Biochemist: The target is a DUF6950 domain-containing protein from Rhizobium, possibly just one domain of it. What is the site like?

Structural biologist: It is a largely nonpolar surface of helix, strand and loop. Structures and binding outcomes alike are computed here, not measured.

Biochemist: Here is the target: MTSLSEYAALPHRWVWGGMGGDDCTTFCARWVEEVTGTNPIGNFIGTYSTREEANAIIALLGGIERMIDDGLARMGISRTDDPQPGDIGLISAPVGFEASGITQKQIPAIRFGPLWLAMSARGPVAKQATHSAAWRIS

And the starting nanobody, numbered sequentially along the chain: QVQLQESGGGLVQPGGSLRLSCAASGDVPRILLLGWYRQSPGKQRELVATIVLKIGTEHVYSVKGRFTISRENAKNAWYLQMNSLKPEDTGVYYCHAWDDSDEDSWGQGTQVTVSS

Predicted starting complex, target first:
């Protein structure tokens, strides 16, 4: 199993849809797969390739928070009020993420010490952010 | 297993500058995040600046443009340059490290007071 530090150091590249790279959602989903063996959005990997397509899927599934909550719940993963390193959170999108084509006000991220690790157009970044939801990834 | 010691705090007039230093010893090569937090009276400890290590290229993040973090690997040290100081910057400043074993290390804190 890849450690969080090893995962964060991999040469992640921005790719909508997560084929040959990652977007903000697939970056977190692959980490969940590293920890659990199952990708919570595996049926969506490679089915979209643009921001507009990604946003349409999110809207169809009831919004980003519901999408994440439902996907992780099917895997037996529950919410937590006290995220620990490696847990998934939904955070306010950091300033500058709009340039990558991210139009969601909230994005998924991985707890990384006292910070949140999120995928940007220039690769993973760790920043301080407030979270509105978090899930315990064991 | 990382021990941290701050220095450089003190009393400064508004508009002045101050440079804080953090010396680290112990398991320094395992550090993934290093930086500075501050705590003002009646408030929670908050991030001021950090250097994120070992995520592709090294990333520098500072909450305020007046503050610059830097590091000197040969001395296991990092610094916070604080310019154009304001009374609101008054507080206790802590150096911080987080390592690949999920251990946080904190210094004892150094007081910065910006008097009007």
């Amino acid at each position: 199993m890849t450690s969080l530090s090893e995962y964060a150091a991999l040469p992640h590249r921005w790719v909508w849809g997560g084929m040959g790279g990652d977007d903000c959602t697939t970056f977190c989903a692959r980490w969940v797969e590293e920890v659990t063996g199952t990708n919570p959005i595996g049926n969506f990997i490679g089915t979209y390739s643009t921001r507009e397509e990604a946003n349409a899927i999110i809207a169809l599934l009831g919004g980003i928070e519901r999408m994440i909550d439902d996907g992780l719940a099917r895997m037996g993963i529950s919410r937590t009020d006290d995220p620990q390193p490696g847990d998934i959170g939904l955070i306010s999108a950091p300033v500058g993420f709009e340039a990558s084509g991210i139009t969601q006000k909230q994005i998924p991220a991985i707890r990384f010490g006292p910070l949140w690790l999120a995928m940007s157009a220039r690769g993973p970044v760790a920043k301080q952010a407030t979270h509105s939801a978090a899930w315990r990834i064991s | 297993q990382v021990q941290l010691q701050e220095s450089g705090g003190g009393l400064v007039q508004p508009g002045g500058s101050l440079r804080l230093s953090c010396a680290a010893s112990g398991d320094v090569p395992r550090i993934l995040l290093l930086g500075w937090y501050r705590q003002s009276p009646g408030k929670q400890r908050e991030l001021v600046a950090t250097i994120v290590l070992k995520i592709g290229t090294e990333h520098v993040y500072s909450v305020k443009g007046r503050f610059t973090i830097s590091r000197e690997n040969a001395k296991n040290a990092w610094y916070l340059q604080m310019n154009s100081l304001k009374p609101e910057d008054t507080g206790v400043y802590y150096c911080h490290a987080w390592d690949d074993s999920d251990e946080d290390s904190w210094g004892q804190g150094t007081q910065v007071t910006v008097s009007s």

Imagine changing only p.Leu33Trp, in the binder's CDR1. How would affinity compare?

Structural biologist: Lower, by prediction. Leu33 rests against target Phe112, Pro114 and Leu115, whereas the tryptophan design finds no reliable placement. The indole is probably too bulky.

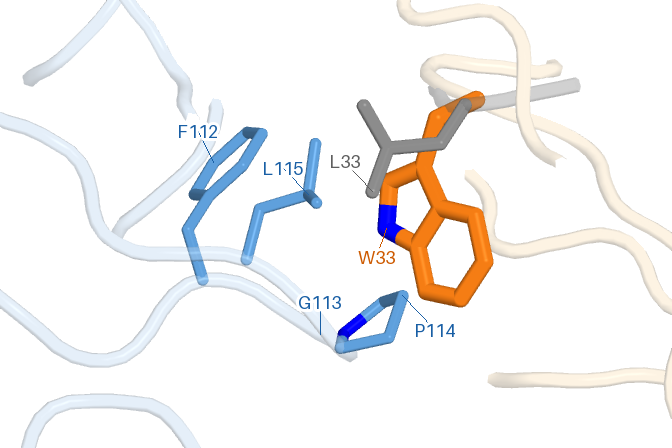
The p.Leu33Trp change near Phe112, Pro114 and Leu115, with the old side chain gray, the new orange and target residues blue. Only one of the repeated predictions is pictured each time, with dashes for its possible hydrogen bonds; the text counts only contacts that most of the models share.

Biochemist: Should p.Leu33Ile go into affinity maturation?

Structural biologist: Yes, it is predicted to boost binding and becomes the incumbent. Isoleucine keeps target Phe112 and Leu115 but drops Pro114. Its branched shape may fit better, though the contacts don't show why.

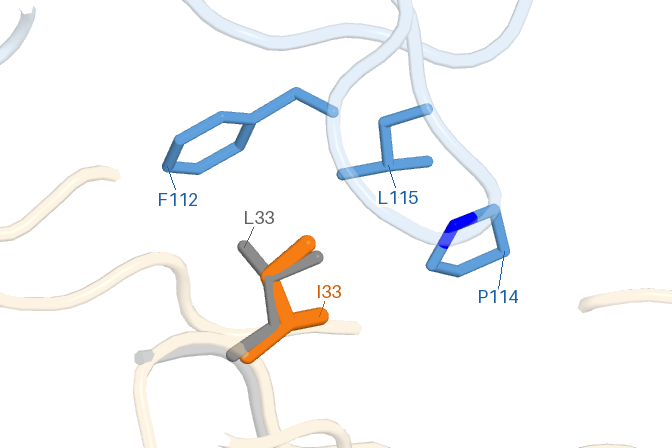
The p.Leu33Ile change with target Phe112, Pro114 and Leu115.

Biochemist: Does p.Trp98Tyr, in CDR3, lose affinity?

Structural biologist: No, predicted affinity is preserved, and the incumbent stays. The smaller ring keeps target Gly113 and Pro114 but gives up Pro85 and Phe112. Binder Leu32 picks up Phe112, perhaps compensating.

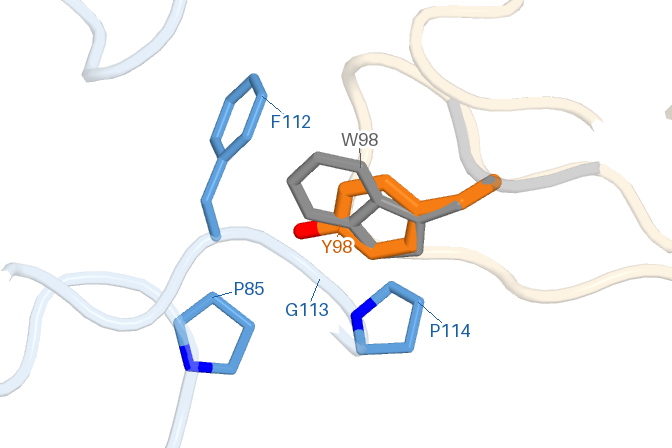
The p.Trp98Tyr change with target Pro85, Phe112, Gly113 and Pro114.

Biochemist: Is binding gained or reduced with p.Glu58Asp in CDR2 plus p.Asp102Tyr in CDR3?

Structural biologist: Gained, by a large predicted margin, so both carry forward. Neither acid at 58 holds a contact. Tyr102 keeps target Pro85 and adds Leu4; a ring plausibly suits these nonpolar neighbours better than a carboxylate, though neither change is isolated.

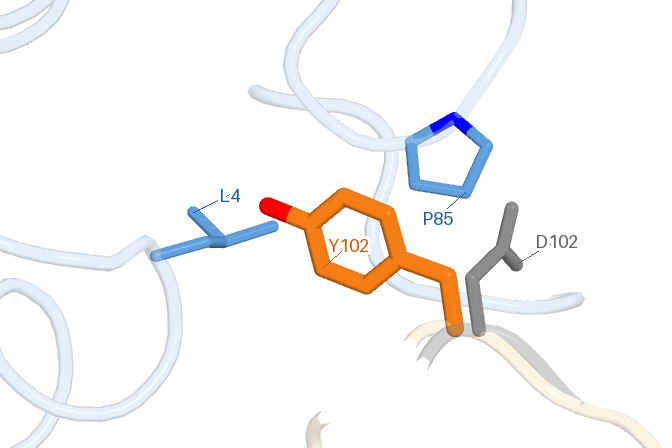
The p.Asp102Tyr change with target Leu4 and Pro85.

Biochemist: Do p.Leu53Pro in CDR2 and p.Glu103Arg in CDR3 make a better or worse binder?

Structural biologist: A better one in the model, and the new incumbent. Neither position steadily contacts the target, before or after, so the effect may be indirect. Binder Leu32 gains target Phe112, Ile33 gains Pro114 and Thr50 gains Leu115, while Val52 leaves Ala126 and Ile55 leaves Phe112.

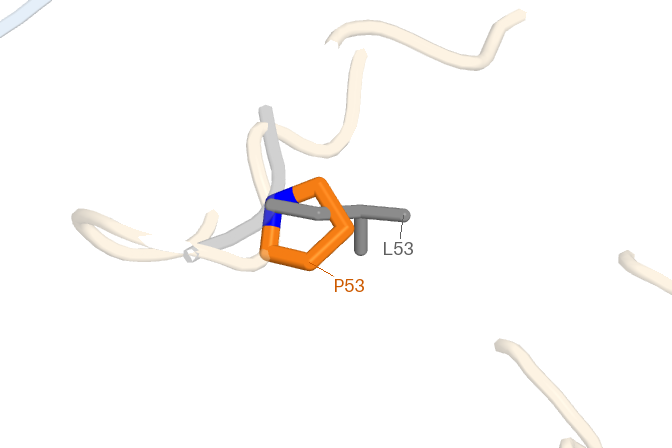
The p.Leu53Pro change, with no target residue near enough to draw.

Biochemist: Suppose we add p.Leu34Met in CDR1 and p.Val52Thr in CDR2. How does affinity compare?

Structural biologist: It is predicted to be lower. Val52 lies against target Phe112, while the more polar threonine only grazes Leu115 and Ala126. Binder Lys54 and Ile55 also leave target Ala9 and Ala8. Position 34 stays off the interface, and this pair alone cannot assign blame.

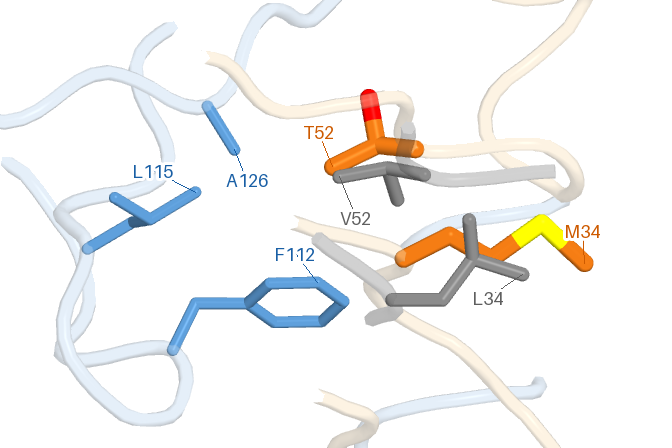
The p.Val52Thr and p.Leu34Met changes near target Phe112, Leu115 and Ala126.

Biochemist: Should p.Val52Thr with p.Lys54Gly, both in CDR2, go forward?

Structural biologist: It's optional; predicted binding is unaffected, so the incumbent stays. Thr52 here meets target Phe112 and Ala126. Glycine gives up lysine's contact with Ala9, while binder Asp58 forms a salt bridge to target Lys127, possibly offsetting that.

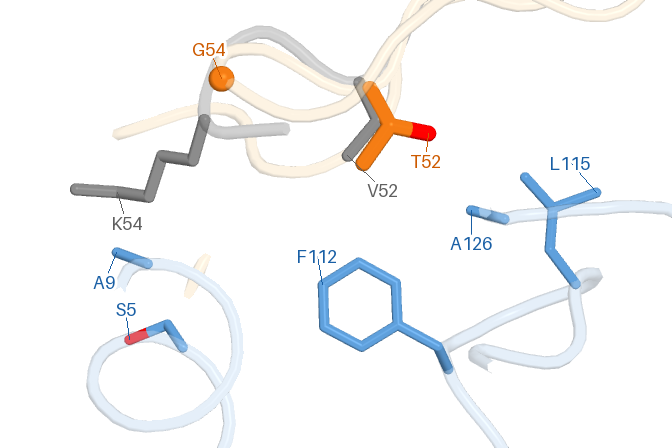
The p.Val52Thr and p.Lys54Gly changes near target Ala9, Phe112 and Ala126.

Biochemist: Does pairing p.Pro29Ser, in CDR1, with p.Val52Thr cost affinity?

Structural biologist: No, modelled affinity holds, without displacing the incumbent. Position 29 stays clear of the target. Thr52 trades Phe112 for glancing contacts with Leu115 and Ala126, and binder Ile55 takes up Phe112. Threonine, shaped like valine, seems tolerated, which casts suspicion on the earlier p.Leu34Met.

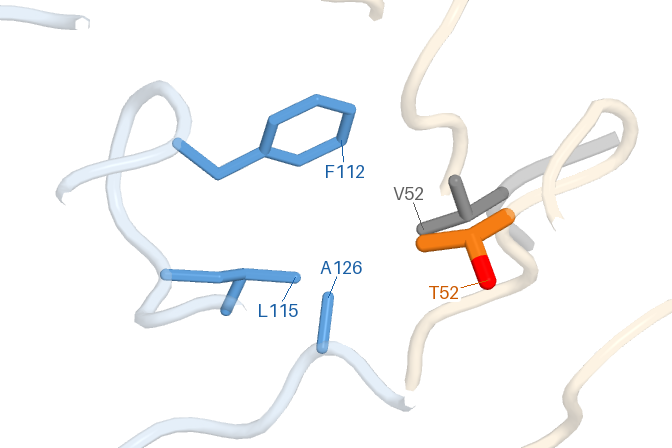
The p.Val52Thr change with target Phe112, Leu115 and Ala126.

Biochemist: Is binding gained or reduced with p.Asp58Met?

Structural biologist: Neither, the model says, and Asp58 stays. Neither side chain settles against the target, so the charge there seems dispensable.

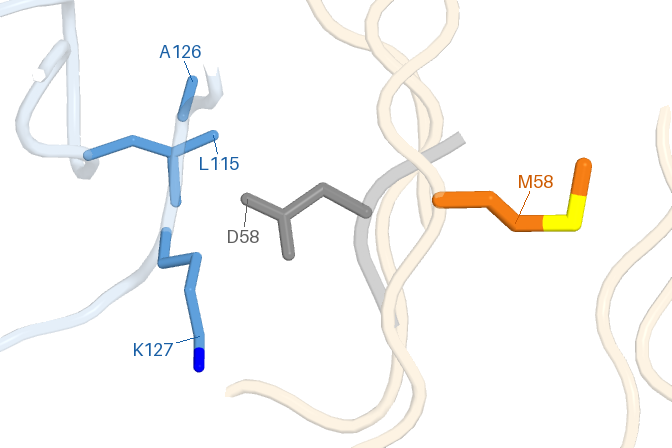
The p.Asp58Met change near target Leu115, Ala126 and Lys127.

Biochemist: Better or worse with p.Thr50Gln in CDR2 and p.Tyr102Phe?

Structural biologist: Much worse, by prediction. Gln50 keeps target Leu115. Phe102 keeps Leu4 and Pro85 and adds Phe112 and Gly113, but binder Trp98 loses Pro85 and Phe112. The ring may displace its neighbour, or the longer, polar glutamine may fit poorly.

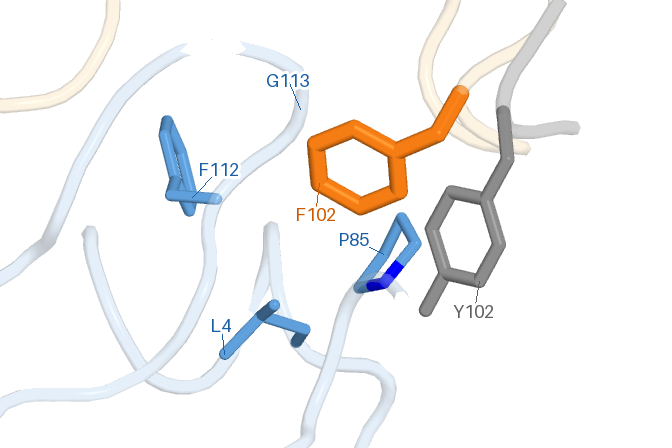
The p.Tyr102Phe change with target Leu4, Pro85, Phe112 and Gly113.

Biochemist: Picture the incumbent with p.Thr50Asn and p.Asp58Ser. Where does affinity land?

Structural biologist: Lower, as computed. Asn50 loosens threonine's contact with target Leu115, Ser58 merely brushes Ala126 and Lys127, and binder Leu32 loses Phe112. Since 58 tolerates methionine, I suspect the amide, which lacks threonine's methyl group.

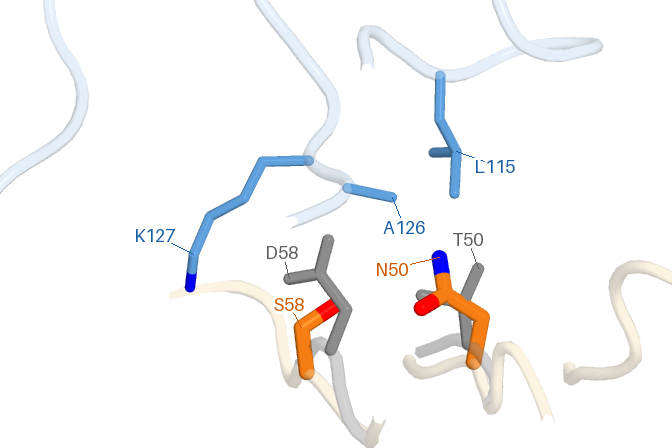
The p.Asp58Ser and p.Thr50Asn changes near target Leu115, Ala126 and Lys127.

Biochemist: Should p.Ile55Tyr in CDR2 and p.His96Val in CDR3 be taken forward?

Structural biologist: No, they are predicted to undermine binding severely. Ile55 nestles against target Ala8, Pro124 and Val125. Tyrosine hydrogen-bonds to the Ala8 backbone and lies across Phe112, Leu117, Pro124 and Ala126, while Val96 loses histidine's faint touch on Pro114. Binder Leu32, Ile33 and Trp98 lose target Ser5, Leu115 and Pro85 respectively, so the ring may push the binder out of position.

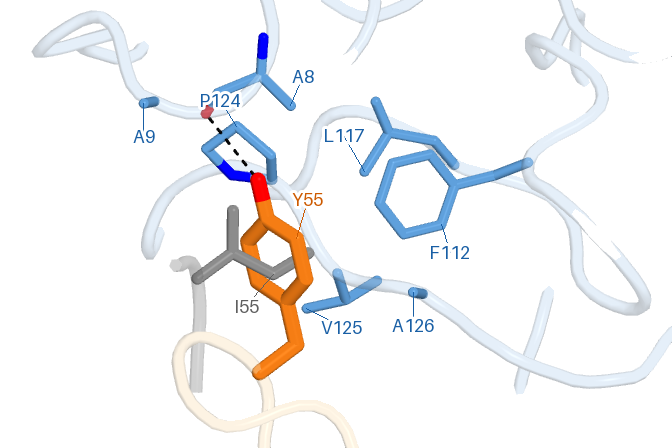
The p.Ile55Tyr change with target Ala8, Phe112, Leu117, Pro124 and Ala126.

Biochemist: Does the design with p.Val52Leu and p.Ile55Phe lose affinity?

Structural biologist: Yes, the predicted loss is large. Leu52 swaps target Phe112 for Ala126, and Phe55 leaves Pro124 and Val125, touching only Ala8 and Ala9. Both are larger than the residues they replace, so crowding is plausible.

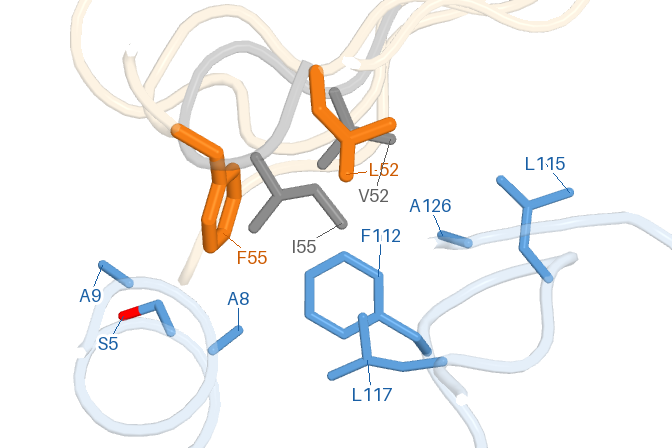
The p.Ile55Phe and p.Val52Leu changes near target Ala8, Ala9, Phe112 and Ala126.

Biochemist: Is binding gained or reduced with p.Leu32Thr in CDR1 and p.Tyr102Met?

Structural biologist: Greatly reduced in the model. Thr32 keeps target Phe112 and now hydrogen-bonds to Ser5, but Met102 loses Leu4, retaining only Pro85. Binder Ile33 loses Pro114 and Trp98 loses Phe112. The hydrogen bond apparently cannot replace the lost nonpolar contact.

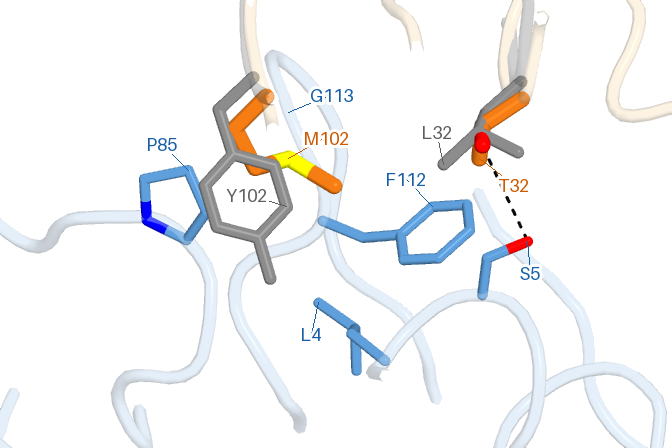
The p.Leu32Thr and p.Tyr102Met changes with target Leu4, Ser5, Pro85 and Phe112.

Biochemist: Do p.Leu32Gly and p.Asp58Asn make it better or worse?

Structural biologist: Worse, by prediction. Glycine only skims target Ser5 and Phe112, which leucine covers. Asn58 meets Lys127 and binder Asp100 hydrogen-bonds to Ser5, but these probably don't make up for the missing side chain.

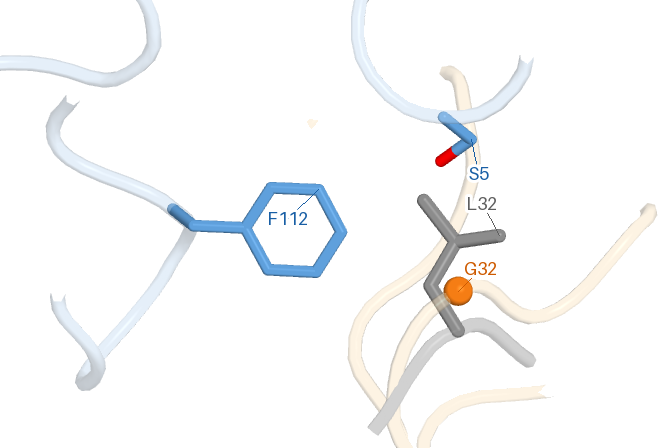
The p.Leu32Gly change with target Ser5 and Phe112.

Biochemist: Imagine p.Asp58Trp with p.Trp98Asp. How would affinity compare?

Structural biologist: It is predicted to be far lower, with no trustworthy bound arrangement. Trp98 covers target Pro85, Phe112 and Gly113, a poor home for a carboxylate. Bulk at the previously uninvolved position 58 could also contribute.

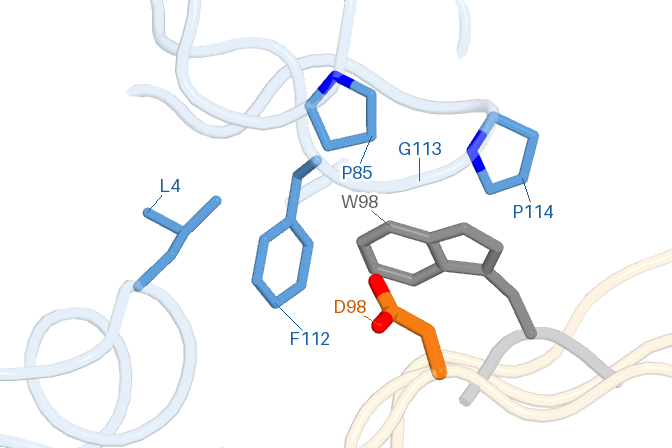
The p.Trp98Asp change near target Pro85, Phe112 and Gly113.

Biochemist: Should p.Pro29Ser go in by itself?

Structural biologist: It's optional, as computed binding is about the same, and the incumbent stays. Neither proline nor serine engages the target.

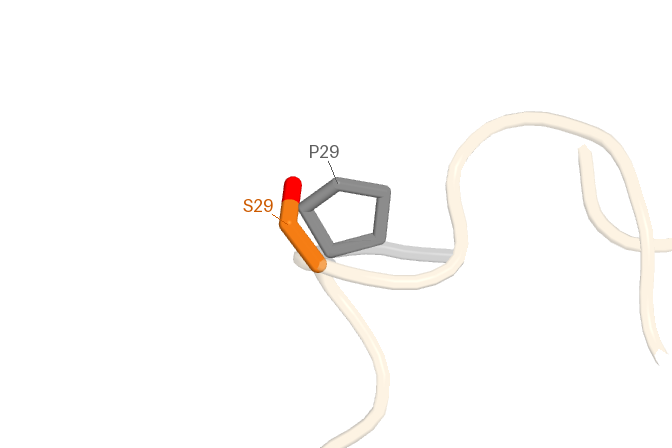
The p.Pro29Ser change, with no target residue near enough to draw.

Biochemist: Which design is best overall?

Structural biologist: The incumbent, carrying p.Leu33Ile, p.Leu53Pro, p.Glu58Asp, p.Asp102Tyr and p.Glu103Arg. It is predicted to bind far better than the start, with a confidently modelled interface.

Its sequence is: QVQLQESGGGLVQPGGSLRLSCAASGDVPRILILGWYRQSPGKQRELVATIVPKIGTDHVYSVKGRFTISRENAKNAWYLQMNSLKPEDTGVYYCHAWDDSYRDSWGQGTQVTVSS

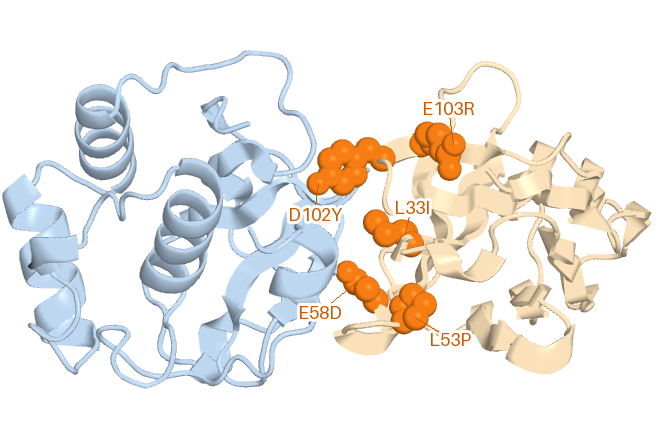
The final complex, with the target pale blue, the binder pale orange and side chains differing from the start as orange spheres.

Biochemist: What does this target want from a binder?

Structural biologist: The predictions favor snug, mostly nonpolar contact around target Phe112. In CDR1, that means Leu32 on Ser5 and Phe112, and Ile33 on Phe112, Pro114 and Leu115. In CDR2, they favor compact, branched side chains: Thr50 on Leu115, valine or threonine at 52, and Ile55 on Ala8, Pro124 and Val125. CDR3 supplies rings, with tryptophan or tyrosine at 98 over the loop at Gly113, and Tyr102 on Leu4 and Pro85. Framework Leu47 meets target Gln128, while binder positions 29, 54 and 58 look more forgiving.

They disfavor tryptophan at 33. With less certainty, because these changes come in pairs, they also argue against small residues at 32, methionine at 34, amides at 50, extra bulk at 52 or 55, an acid at 98 and replacing Tyr102.